Nanobody variants against a bacterial SnoaL-like protein

The target is a bacterial SnoaL-like domain-containing protein. The site lies mainly along its β-strands and their adjoining loops, and the binder is a nanobody of 123 residues.

Target sequence: MSLSKNHNIINNNTQIPLPIKLFVDFTNASDSKSFIDLFTEDAYLEDWGRTYLGREGASSWNQTDNIGQNSHFEIKSFKTNNQPDSYVLTVKVSGNGYNGTGDIAFTLKGNQIASMVIS

Starting nanobody: EVQLVESGGGLVQAGGSLRLFCAASGFTFDNYNDSWLRQAPGKRREWVALIKSDGSTIYADSVKDRFTISRDNAKNTVSLQMNSLKPEDTAIYFCARIVRLNPGSFGIIYLYWGQGTQVTVSS

All structures here are computer models, and every effect on binding is predicted from them rather than measured. Residues are numbered sequentially along each chain, not by an antibody scheme. Each design puts a mutation into the current lead, initially the starting nanobody, and is compared with that lead.

1. What happens to binding when the nanobody carries I98Y in CDR3? It probably deteriorates sharply. Ile98 rests against the target's Tyr44, but with tyrosine in its place no reliable bound arrangement emerges. The aromatic ring may not fit the space that isoleucine fills.

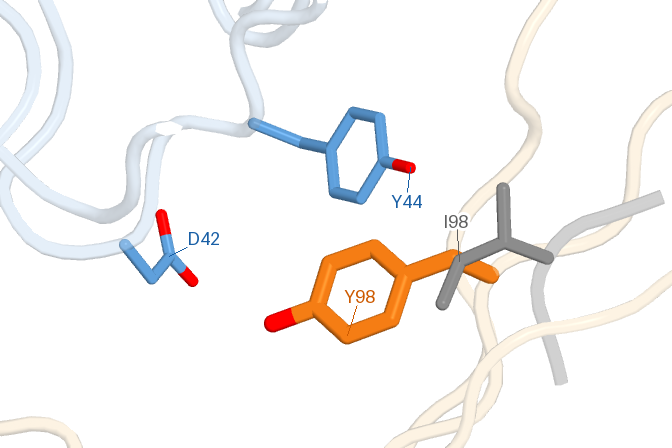
I98Y beside target Asp42 and Tyr44, with the old side chain gray, the new one orange and target residues blue. In every panel, a dashed line is a polar contact in that particular model; the text counts only contacts that most of the models share.

2. What is the consequence of G107S in CDR3? Predicted binding is essentially unaltered. Gly107 only grazes target Ala105, Val117 and Ser119, while serine forms a backbone hydrogen bond to Ser119. That bond brings no clear benefit, and glycine stays.

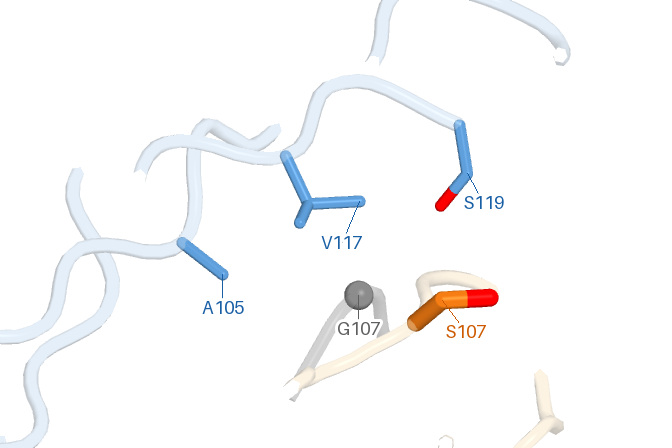
G107S near target Ala105, Val117 and Ser119.

3. Up, down or flat: where does Y110A in CDR3 take binding? Up, by prediction. Tyr110 lies against target Gln83. Alanine makes no lasting contact, but the binder's Leu101 now meets Gln83, so removing the ring may let the loop settle more comfortably. This design becomes the current lead.

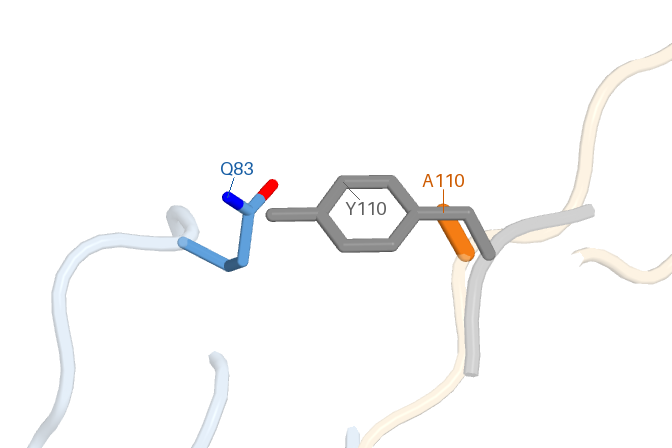
Y110A with target Gln83.

4. How does binding respond to I58D in CDR2? It probably weakens. Ile58 packs against target Thr51, whereas aspartate finds no steady partner, and the binder's Leu50 trades its contact with target Tyr44 for one with Thr51. A short, charged side chain seems a poor substitute for nonpolar packing here.

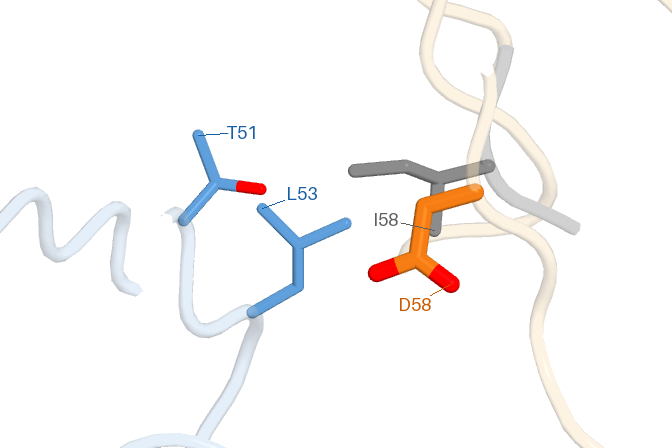
I58D beside target Thr51 and Leu53.

5. What does I98L in CDR3 mean for binding? Reduced binding is expected. Leucine still touches target Tyr44, but the binder's Ile109 no longer does. New hydrogen bonds from binder Asn33, Lys52 and Ile109 to target Glu46, Thr51 and Ser86, respectively, apparently fail to compensate. Isoleucine's particular branching may organise the packing around Tyr44.

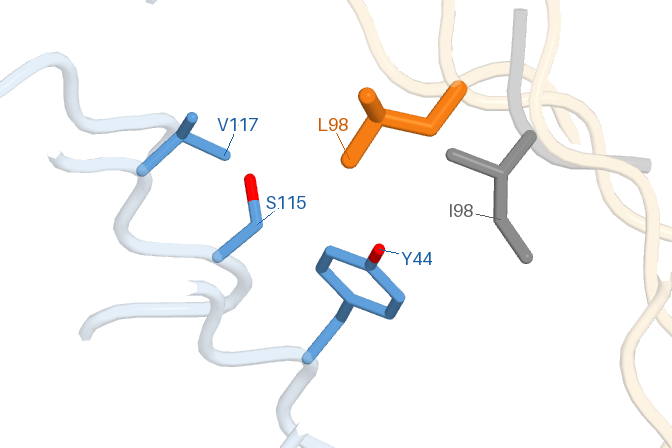
I98L with target Tyr44, Ser115 and Val117.

6. Does binding go up, go down or stay flat with R100K in CDR3? Down, in the model. Both arginine and lysine form a salt bridge with target Glu46, so the contacts do not explain the drop. Arginine's broad guanidinium group may suit the carboxylate better.

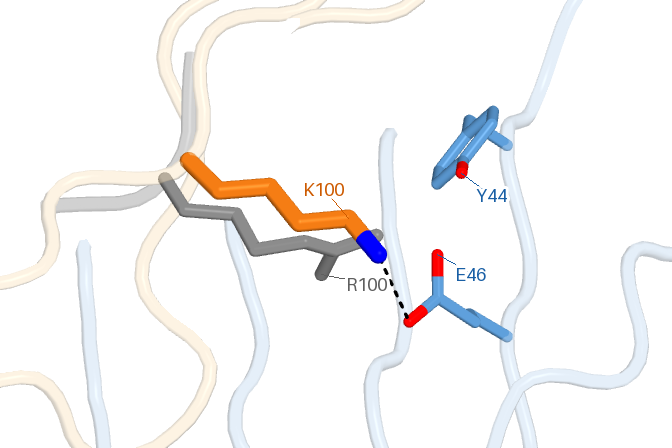
R100K near target Tyr44 and Glu46.

7. What happens to binding when CDR1 carries N33R? It probably deteriorates greatly. Asn33 hydrogen-bonds to target Tyr44. Arginine keeps that link and adds a hydrogen bond to target Thr51 and a salt bridge to target Glu46. These gains leave the result unexplained, a reminder that extra contacts need not make a better design.

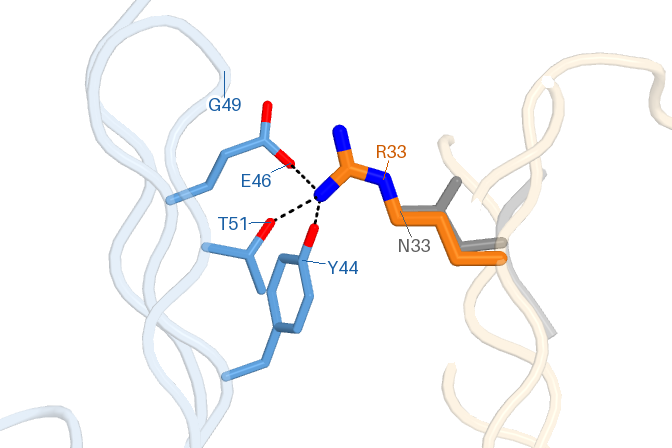
N33R among target Tyr44, Glu46, Gly49 and Thr51.

8. What is the effect of G107F in CDR3? Predicted binding is reduced. Where glycine merely brushes the surface, phenylalanine leans on target Ser119. However, binder Leu101 loses target Gln83 and binder Ile109 loses target Tyr44, suggesting that the bulky ring displaces other parts of the loop.

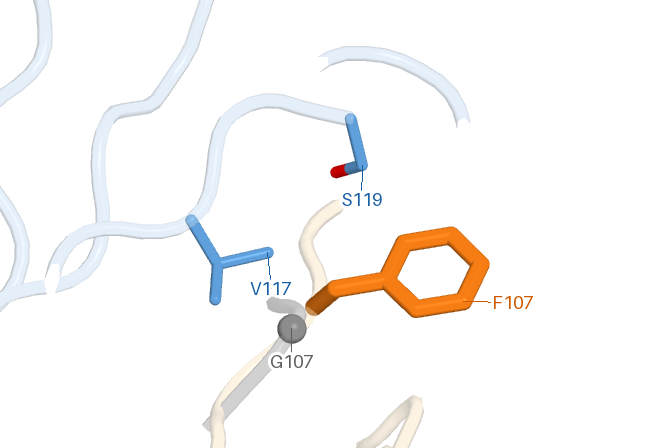
G107F beside target Val117 and Ser119.

9. Up, down or flat: how does I98Y affect binding now that CDR3 also carries Y110A? Far down, by prediction. Isoleucine's packing against target Tyr44 again gives way to a complex that cannot be modelled with confidence. Trimming position 110 does not appear to make room for this ring.

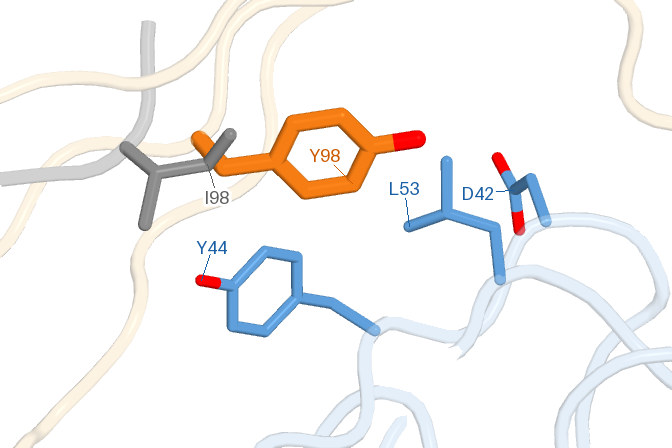
I98Y with target Asp42, Tyr44 and Leu53.

10. How does binding fare with K52F in CDR2? It probably becomes much weaker. Lys52 donates a hydrogen bond to the backbone of target Gly49, which a phenylalanine side chain cannot do. The variant has no dependable placement on the target, perhaps because it lacks that polar anchor.

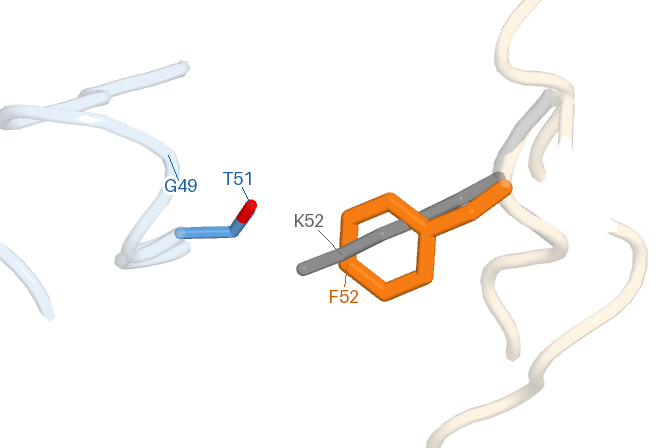
K52F laid onto the earlier design's pose, near target Gly49 and Thr51.

11. What follows from F106P in CDR3? Enhanced binding is predicted. Phe106 contacts target Lys79 and Val88, while proline sits against Val88, Asp103 and Ala105. The binder's Ser105 also gains a hydrogen bond to the backbone of target Ser119. Proline's compact, rigid ring may hold the loop in a shape that suits these strands. The current lead is now F106P/Y110A.

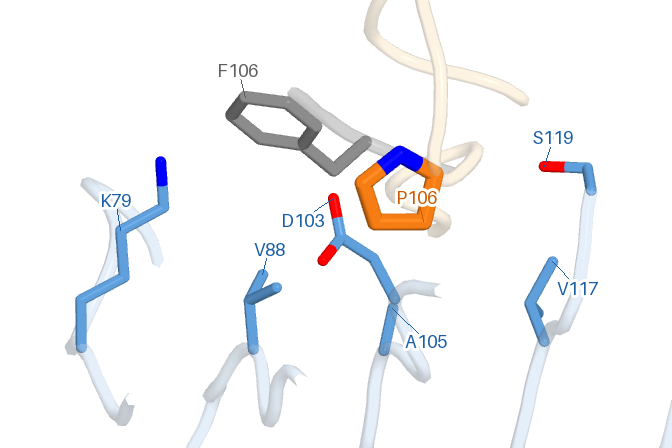
F106P among target Lys79, Val88, Asp103, Ala105 and Ser119.

12. Is binding up, down or flat with L111R in CDR3? Up, in the model. Leu111 hardly reaches target Tyr44 and Ser115. Arginine forms a salt bridge with target Asp42 and hydrogen bonds to the target backbone at Asp42 and Ala114, so its long, positive side chain seems well matched to these oxygens. Binder Ile58 also gains contact with target Leu53, although binder Arg44 loses its salt bridge to target Glu41. The mutation joins the current lead.

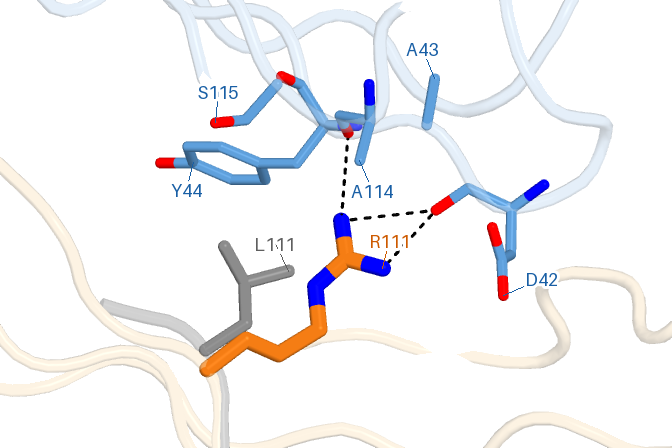
L111R with target Asp42, Ala43, Tyr44, Ala114 and Ser115.

13. What happens to binding when CDR3 carries P106Y? It probably falls steeply. Tyrosine touches target Gly102 and Asp103, giving up proline's contacts with Val88 and Ala105. Further away, binder Arg45 loses its salt bridge to target Asp42, and binder Trp47 its packing against target Ala43. A large ring here may unsettle the wider interface.

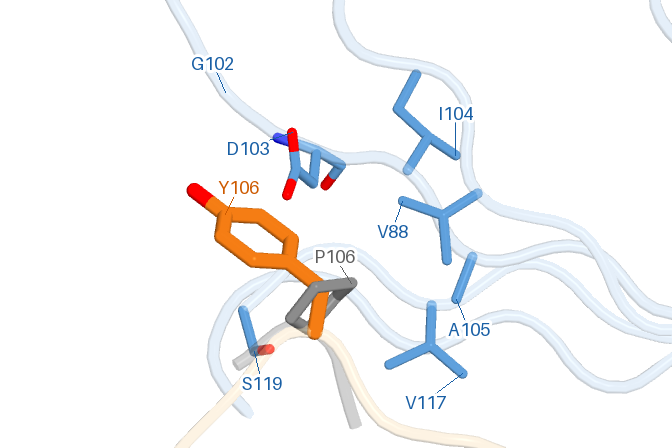
P106Y near target Val88, Gly102, Asp103 and Ala105.

14. What is the consequence of R111K in CDR3? Greatly reduced binding is expected. Lysine keeps none of arginine's bonds to target Asp42 and Ala114 and finds no stable alternative. The salt bridge from binder Arg45 to Asp42 also disappears. Positive charge alone seems insufficient without arginine's reach and spread of hydrogen-bond donors.

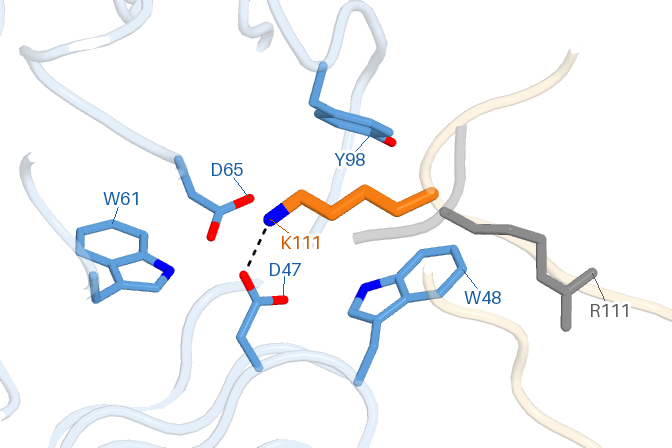
R111K with the old binder laid onto the new pose, showing target Asp47, Trp48, Trp61, Asp65 and Tyr98.

15. Up, down or flat: what does I98V in CDR3 do to binding? Far down, by prediction. Valine is just one carbon smaller than the isoleucine that meets target Tyr44, yet no convincing complex forms in the model. Together with leucine and tyrosine, it suggests that both size and shape matter here.

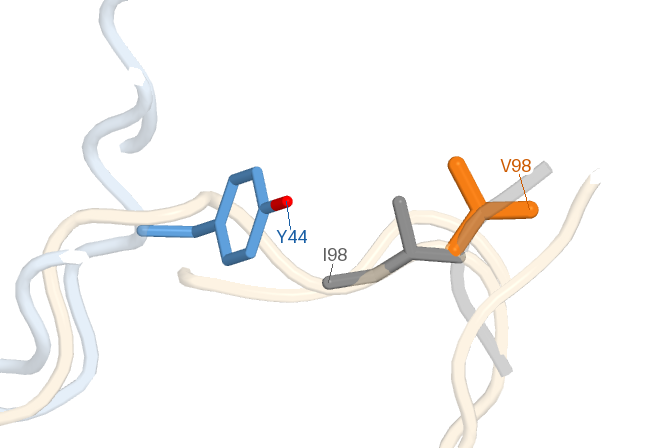
I98V laid onto the earlier design's pose, beside target Tyr44.

16. How does binding respond to N33S in CDR1? It probably deteriorates severely. Asn33 hydrogen-bonds to target Tyr44, whereas the serine variant cannot be placed reliably. Serine may be too short to make the bond, and since arginine also fares badly, asparagine's length and geometry seem to count.

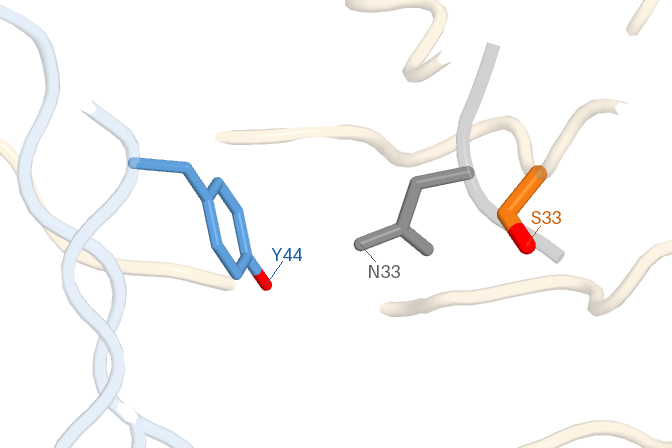
N33S with target Tyr44.

17. What does R100Y in CDR3 mean for binding? Predicted binding is much reduced. Neutral tyrosine cannot replace arginine's salt bridge to target Glu46, and the bound arrangement becomes uncertain. Given the milder loss with lysine, both charge and side-chain shape likely contribute.

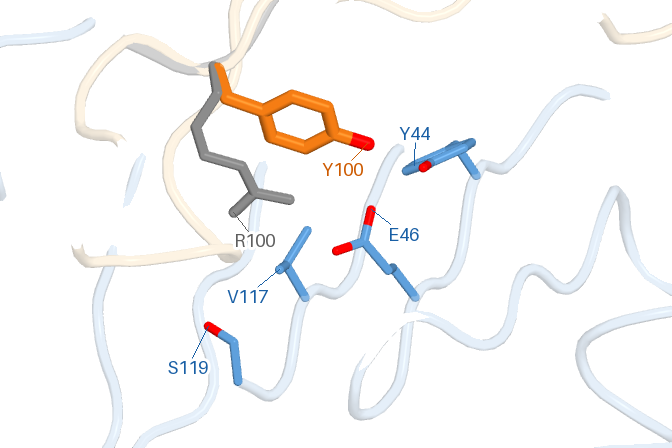
R100Y laid onto the earlier design's pose, with target Tyr44, Glu46, Val117 and Ser119.

The best design overall is F106P/Y110A/L111R, from design 12. It is predicted to bind far better than the starting nanobody, and its interface is modelled with confidence.

Final nanobody: EVQLVESGGGLVQAGGSLRLFCAASGFTFDNYNDSWLRQAPGKRREWVALIKSDGSTIYADSVKDRFTISRDNAKNTVSLQMNSLKPEDTAIYFCARIVRLNPGSPGIIARYWGQGTQVTVSS

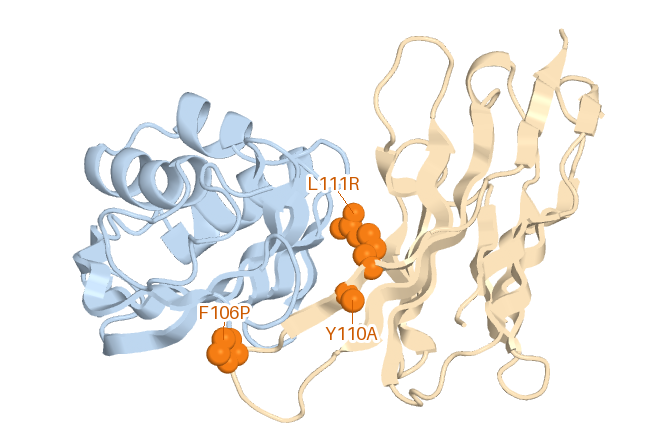
The whole final complex, with the target pale blue, the binder pale orange and side chains that differ from the start as orange spheres.

What does this target want from a binder? The predictions favor close packing around target Tyr44, supplied by binder Trp47, Leu50, Ile98 and Ile109, with a hydrogen bond from binder Asn33. Nearby, nonpolar Ile58 on the binder covers target Thr51 and Leu53. They also favor specific polar partners: arginine at 100 for target Glu46, arginine at 111 for target Asp42 and the neighboring backbone, and lysine at 52 for the backbone of target Gly49. Elsewhere in CDR3 they prefer compact residues, with proline at 106, glycine or serine at 107 and alanine at 110.

On the binder, the predictions argue against aromatic rings at 52, 98, 100, 106, 107 and 110, aspartate at 58, and arginine or serine at 33. Even conservative swaps carry a predicted cost, as with lysine for arginine at 100 or 111, and leucine or valine for isoleucine at 98.